# An antibody Fv against a CHRD domain-containing protein

The starting design is an antibody Fv that sits across loops and strands of a CHRD domain-containing protein from Rhodobacterales, reaching a helix at one edge. All structures and binding outcomes here are computed rather than measured.

Target: MPRLTRASATLLAFAATGLLSPAWAEQMMFHADLTGAAQVPPVDTAATGAADVTVDSDAMTVSWTVTYEGLSGDPVAAHFHGPASPEETAPPVIDISANLAQGSAEITPEQMQMIQDGQTYINIHTEANPDGEIRGQVMAAAQ

Starting design: VH: QVQLQESGPGLVKPSETLSLTCTVSGFGSQTDWYHWVRQAPGKGLEWLGVIEQAETPKYNTPFTSRLTISVDTSKNQFSLKLSSVTAADTAVYYCARTSESDFEHWGQGTLVTVSS VL: EIVLTQSPDFQSVTPKEKVTITCRASQSVGSLLHWYQQKPDQSPKLLIKHTSTLESGIPSRFSGSGSGTDFTLTINSLEAEDAATYYCQQWIFFLMTFGQGTKLEIK

A model of the two together, with the target as the first chain:
Amino acid sequence: MPRLTRASATLLAFAATGLLSPAWAEQMMFHADLTGAAQVPPVDTAATGAADVTVDSDAMTVSWTVTYEGLSGDPVAAHFHGPASPEETAPPVIDISANLAQGSAEITPEQMQMIQDGQTYINIHTEANPDGEIRGQVMAAAQ
Amino acid sequence: QVQLQESGPGLVKPSETLSLTCTVSGFGSQTDWYHWVRQAPGKGLEWLGVIEQAETPKYNTPFTSRLTISVDTSKNQFSLKLSSVTAADTAVYYCARTSESDFEHWGQGTLVTVSS
Amino acid sequence: EIVLTQSPDFQSVTPKEKVTITCRASQSVGSLLHWYQQKPDQSPKLLIKHTSTLESGIPSRFSGSGSGTDFTLTINSLEAEDAATYYCQQWIFFLMTFGQGTKLEIK
Repeated sequence: MPRLTRASATLLAFAATGLLSPAWAEQMMFHADLTGAAQVPPVDTAATGAADVTVDSDAMTVSWTVTYEGLSGDPVAAHFHGPASPEETAPPVIDISANLAQGSAEITPEQMQMIQDGQTYINIHTEANPDGEIRGQVMAAAQ
Repeated sequence: QVQLQESGPGLVKPSETLSLTCTVSGFGSQTDWYHWVRQAPGKGLEWLGVIEQAETPKYNTPFTSRLTISVDTSKNQFSLKLSSVTAADTAVYYCARTSESDFEHWGQGTLVTVSS
Repeated sequence: EIVLTQSPDFQSVTPKEKVTITCRASQSVGSLLHWYQQKPDQSPKLLIKHTSTLESGIPSRFSGSGSGTDFTLTINSLEAEDAATYYCQQWIFFLMTFGQGTKLEIK
């Protein structure tokens, strides 16, 4: 009774080998802790947030996940801003408002370098705090 | 509301320095950005530069050798100096303010003519 | 340096018609593209920020769309008061640039 169930395994093996991640992919991980105290000037809020950020230098993309709690209201906008140190402010450089909780965007070499240099921060804006309620510098995850 | 008013001479001779001052009511916190923008007669808007309080100004590239922007917080003013002017610098000069909550506030503009 | 190129430079239009103005950026600005209106002898006025967000007090006949390098300002049912010059603008990396302008006249 020849049953060729091994043919099904061969098809699965072909699909699995096509999904292997390249060992040479250039991904860097970053993190931001978002607080009102990090705003310039500081904002008095109990709200907090966190962001995990991945830069892929081969794809020229940034991706993020952002969580937050305790905001004075729903976010009205959110961005990466730069170039800025933790004590400075800068205009938006990447708009994440439409996909705040999770998303990705293509970036330029200049935007990539700015993130890698720790010169960007994530800022979440609310109606009560239109200049931002919580903010966090985007820093390499090993810090 | 923020209000901005340009002041300074309306006529400047070629090769001299154009000097303008912008007085700002409700001069803001260190998060405000103060700009100079100009518009030659019949032409479009041209950004000259920006300054945040106590920060180094940033200039549009063609102007980096001729332009100085400075702040006097005690007088609620910021200033423009453009050296070595020619007829090409004849324009209406605007001061403007940006912040995250107020995207743009503009002064009324002042015409500066460069003529011998 | 991000160059913004508008089209058309000039348009003569009939009241109540739809008007479309385009802006093309020399490199991507994402959604960080803004539109201004300037009437004769007046300072520029912000109409739309971040591609599509109408500034407070701006009539709903104005709308914006686009992303990346290609953006559009639309005026539905043009009014006589809309005769003005329109500019796109961006301010990424502290380096502000404006489009060359689009002048609208009413027939």

HC and LC denote the binder's heavy and light chains, each numbered sequentially. HC W33, LC W91 and LC F94 gather around target P91. LC L32 lies against target P92 and V93, while LC F93 spans target V93 and the helical E110, Q111 and M114. Each step mutates the template, meaning the best design so far.

## Around the target's proline loop

Step 1 pairs HC E55Y with LC L32D. HC E55 sits near the like-charged target E88, and LC L32 covers target P92 and V93. The predicted change in binding is a large decrease, and the template stays. No reliable pose emerges, but placing a carboxylate against that nonpolar patch could cost more than relieving the repulsion gains.

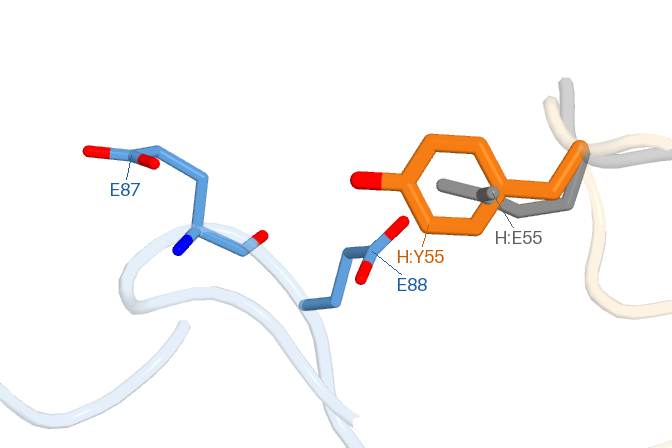
HC E55Y is laid onto the earlier design's pose, with the old side chain gray, the new one orange and target E87 and E88 blue. Here and below, any dashes link polar atoms that lie close in one sampled model; the description keeps to bonds found in a majority of the models.

Step 2 makes HC T31H and LC F94T. HC T31 grazes target V40, P41, T89 and D131; LC F94 rests on target P83, A90 and P91. The variant's modelled grip loosens sharply. HC H31 hydrogen-bonds to the target V40 backbone and meets T89 and D131, but LC T94 keeps no steady contact, and LC F93 loses target Q111. Losing the aromatic ring probably outweighs the histidine's gains.

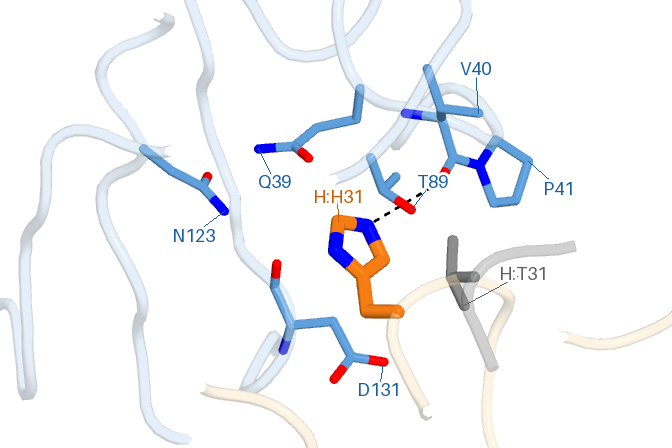
HC T31H is shown with target Q39, V40, P41, T89, N123 and D131.

Step 3 introduces HC E100T/S101Y in CDR-H3, where the glutamate lies against target H125 and D131 and the serine against P130. Predicted binding worsens greatly. Without a trustworthy pose, contacts cannot explain the loss.

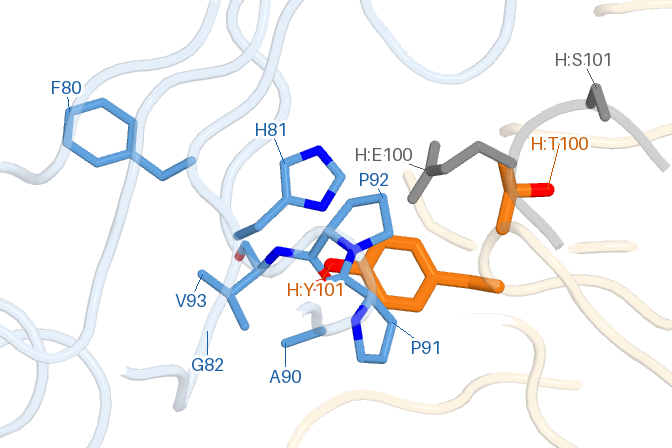
HC E100T/S101Y is laid onto the earlier design's pose, with target F80, H81, G82, A90, P91, P92 and V93.

## Target V93 and the aspartates

Step 4 is LC I92L, at a CDR-L3 isoleucine that only brushes target P92 and V93. The computed change in binding is an increase, and this becomes the template. The leucine settles against target V93, suggesting that moving the branch one carbon outward fits this hydrophobic surface better.

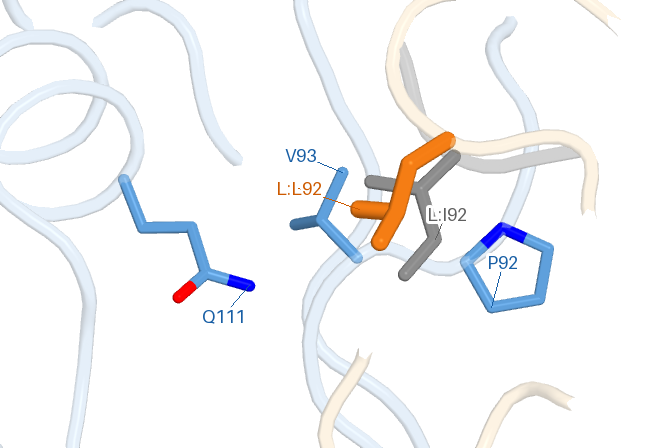
LC I92L is shown with target P92, V93 and Q111.

Step 5 combines HC S99R and LC G30D. The serine scarcely reaches target D131, and the glycine has no stable contact. The predicted grip tightens, and both mutations carry forward. HC R99 forms a salt bridge with target D131, LC D30 hydrogen-bonds to the target D95 backbone, and HC E100 now meets target P92. Longer polar side chains seem to anchor both flanks, though their contributions cannot be separated.

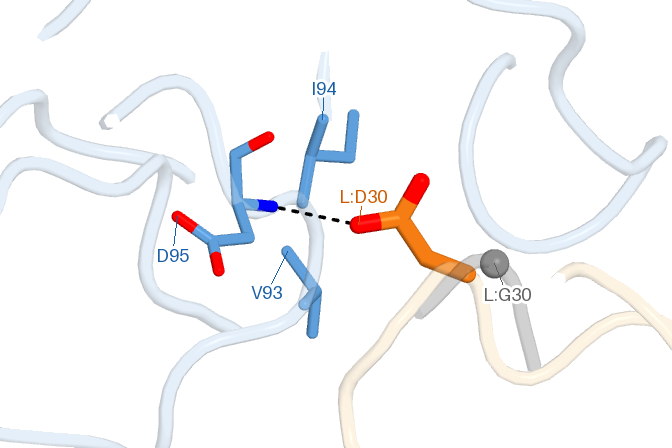
LC G30D is shown with target V93, I94 and D95.

## The aromatic core and its polar neighbours

Step 6 makes HC W33T and LC F94K. Both rings cover target A90 and P91, with the tryptophan also on T89 and the phenylalanine on P83. Binding is predicted to worsen severely, so the template stands. The variant has no dependable pose, plausibly because a short polar residue and a charged one cannot replace flat rings against proline.

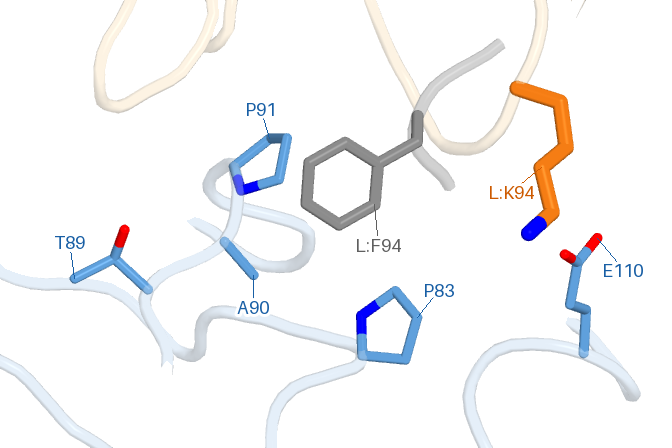
LC F94K is shown with target P83, T89, A90, P91 and E110.

Step 7 is HC S29I/E55L/R99K/S101G. In the template, HC S29 hydrogen-bonds to target D131 and HC R99 pairs with its charge; HC E55 neighbours target E88, and HC S101 skims target P91 and P92. The expected change in binding is a steep decrease. The lysine keeps the salt bridge, but neither new aliphatic side chain finds steady contact, and the glycine only grazes target P92. HC E100 leaves that proline and approaches target D131, so repulsion may compound the lost hydrogen bond.

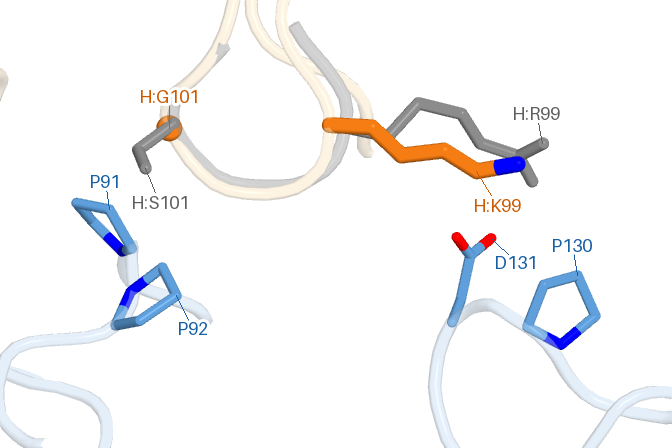
HC R99K/S101G is shown with target P91, P92, P130 and D131.

Step 8 joins HC E52D to LC S31M/L32I/L92Y. HC E52 and LC S31 hydrogen-bond to target T89 and D95, respectively. LC L32 covers target P92 and V93, which LC L92 now touches only lightly, along with target Q111. The computed grip loosens drastically. No pose is convincing, though shortening the acid and removing the hydroxyl could sacrifice both hydrogen bonds.

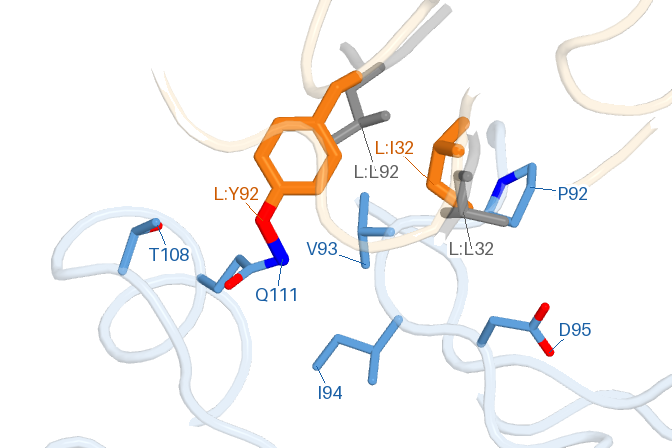
LC L32I/L92Y is shown with target P92, V93, I94, D95, T108 and Q111.

## CDR-H1 and CDR-L1

Step 9 tries HC Q30R, where the glutamine just reaches target P41. Predicted binding holds, and the template is unchanged. The arginine lies more fully against that proline, but this peripheral contact apparently adds little.

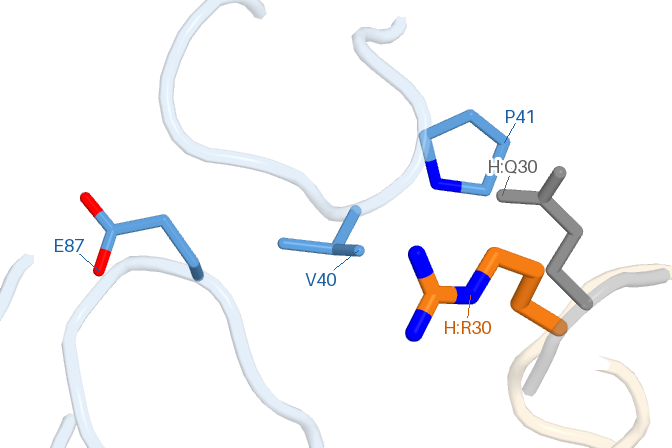
HC Q30R is shown with target V40, P41 and E87.

Step 10 combines HC Q30M/S101I with LC S31H/L32I. HC Q30 brushes target P41, and HC S101 target P91 and P92; LC S31 hydrogen-bonds to target D95, and LC L32 covers target P92 and V93. The modelled change in binding is a large decrease. The histidine keeps the hydrogen bond and both isoleucines meet target P92, but the methionine has no steady partner and LC I32 misses target V93. Although LC H50 gains a hydrogen bond to target H79 and LC L92 regains target V93, HC S29 and E52 lose their bonds to target D131 and T89. The heavy chain may be seated less well.

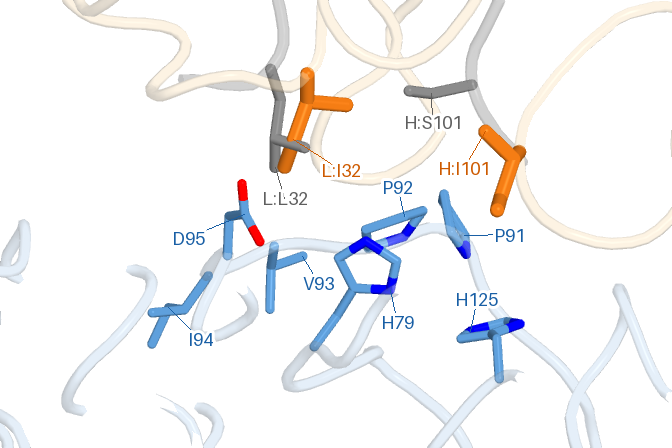
LC L32I and HC S101I are shown with target H79, P91, P92, V93, I94, D95 and H125.

Step 11 is HC T31S, at a threonine that now rests on target T89. The predicted grip neither tightens nor loosens, and the template keeps threonine. Serine only grazes target V40 and D131, so the methyl group's packing looks dispensable.

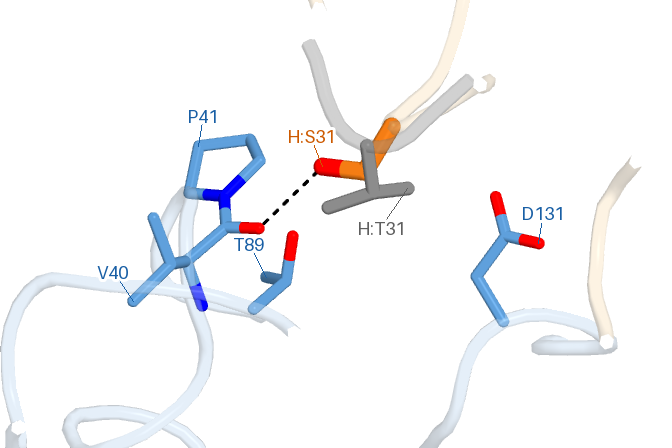
HC T31S is shown with target V40, P41, T89 and D131.

Step 12 makes HC E55A and LC L32N, replacing the acid near target E88 and the leucine over target P92 and V93. Computed binding worsens greatly, and no reliable pose results. As in step 1, a polar residue probably suits that patch poorly, although both steps also remove HC E55.

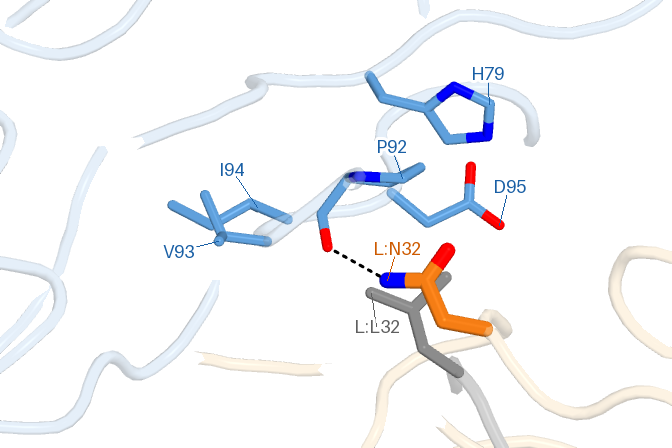
LC L32N is shown with target H79, P92, V93, I94 and D95.

## The surface around target H79 and H125

Step 13 brings HC Q30V/R99H/E100Y together with LC Q27K. HC Q30 skims target P41, HC R99 bridges to target D131, HC E100 lies on target P92, and LC Q27 grazes target E110. The predicted change in binding is a large decrease. Yet the valine meets target P41, the histidine hydrogen-bonds to D131 and the P130 backbone, the tyrosine covers A77, H79, P92 and H125, and the lysine forms a salt bridge with E110. Losing the arginine's salt bridge may matter, but these contacts do not readily explain the drop.

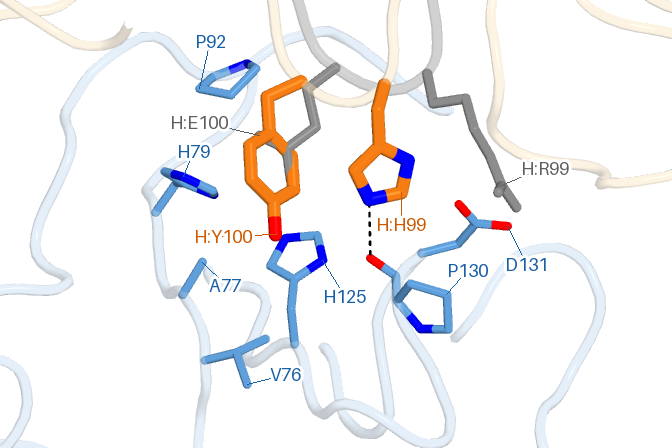
HC R99H/E100Y is shown with target V76, A77, H79, P92, H125, P130 and D131.

Step 14 combines HC Q30R/Q53S/S101D with LC L32F. HC Q30 brushes target P41, HC Q53 has no stable contact, HC S101 skims target P91 and P92, and LC L32 covers target P92 and V93. The modelled grip tightens, and all these mutations enter the template. LC F32 spreads across target H79, P92, V93, I94 and D95. HC D101 meets target P92, and HC E100 gains a hydrogen bond to target H125. HC R30 only grazes target V40, E87 and T89, and HC S53 remains unengaged. The broad ring is a plausible contributor, though no variant isolates it.

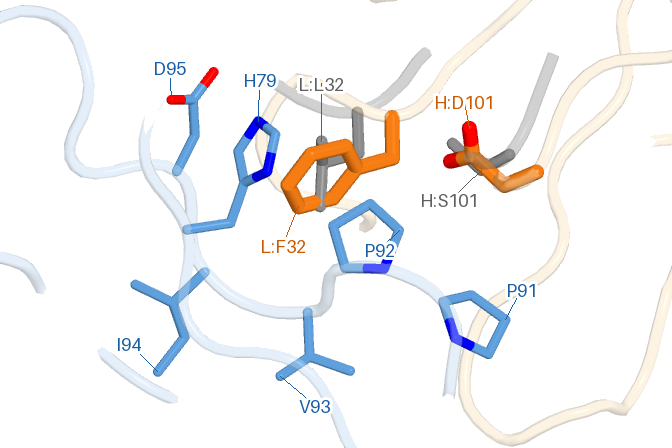
LC L32F and HC S101D are shown with target H79, P91, P92, V93, I94 and D95.

## The whole interface

The best design comes from step 14 and carries HC Q30R/Q53S/S99R/S101D and LC G30D/L32F/I92L. Its interface is confidently modelled, and its predicted binding is far better than the starting design's.

Final design: VH: QVQLQESGPGLVKPSETLSLTCTVSGFGSRTDWYHWVRQAPGKGLEWLGVIESAETPKYNTPFTSRLTISVDTSKNQFSLKLSSVTAADTAVYYCARTREDDFEHWGQGTLVTVSS VL: EIVLTQSPDFQSVTPKEKVTITCRASQSVDSFLHWYQQKPDQSPKLLIKHTSTLESGIPSRFSGSGSGTDFTLTINSLEAEDAATYYCQQWLFFLMTFGQGTKLEIK

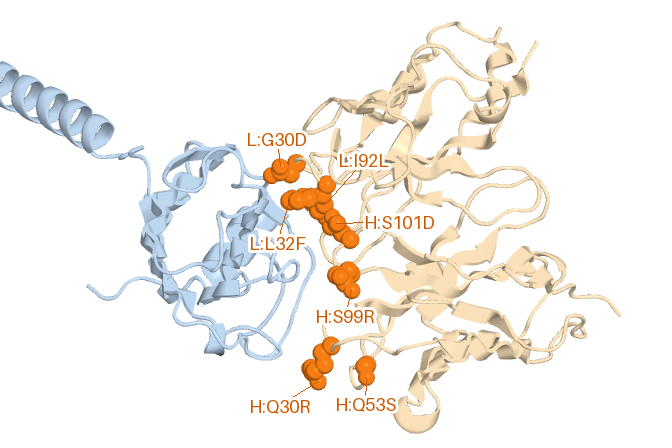
The whole final complex is shown with the target pale blue, the binder pale orange and side chains that differ from the start as orange spheres.

The predictions favor aromatic cover over target T89 through V93, supplied by HC W33 and LC F32, W91, F93 and F94, with leucine preferred to isoleucine at LC 92. Around that core they favor polar anchors: HC R99 and T31 for target D131, HC E52 for target T89, HC E100 for target H125, and LC D30 and S31 for target D95. The rim tolerates arginine at HC 30 and serine at HC 31.

They disfavor variants that strip the rings from HC 33 or LC 94, put polar or beta-branched residues at LC 32, or replace HC R99 or E100, although all that evidence comes from combined mutations. Nor do they reward any tested combination that removes HC E55, despite its like-charged neighbour. Above all, they favor keeping the aromatic core and its polar anchors together over trading either for new contacts at the rim.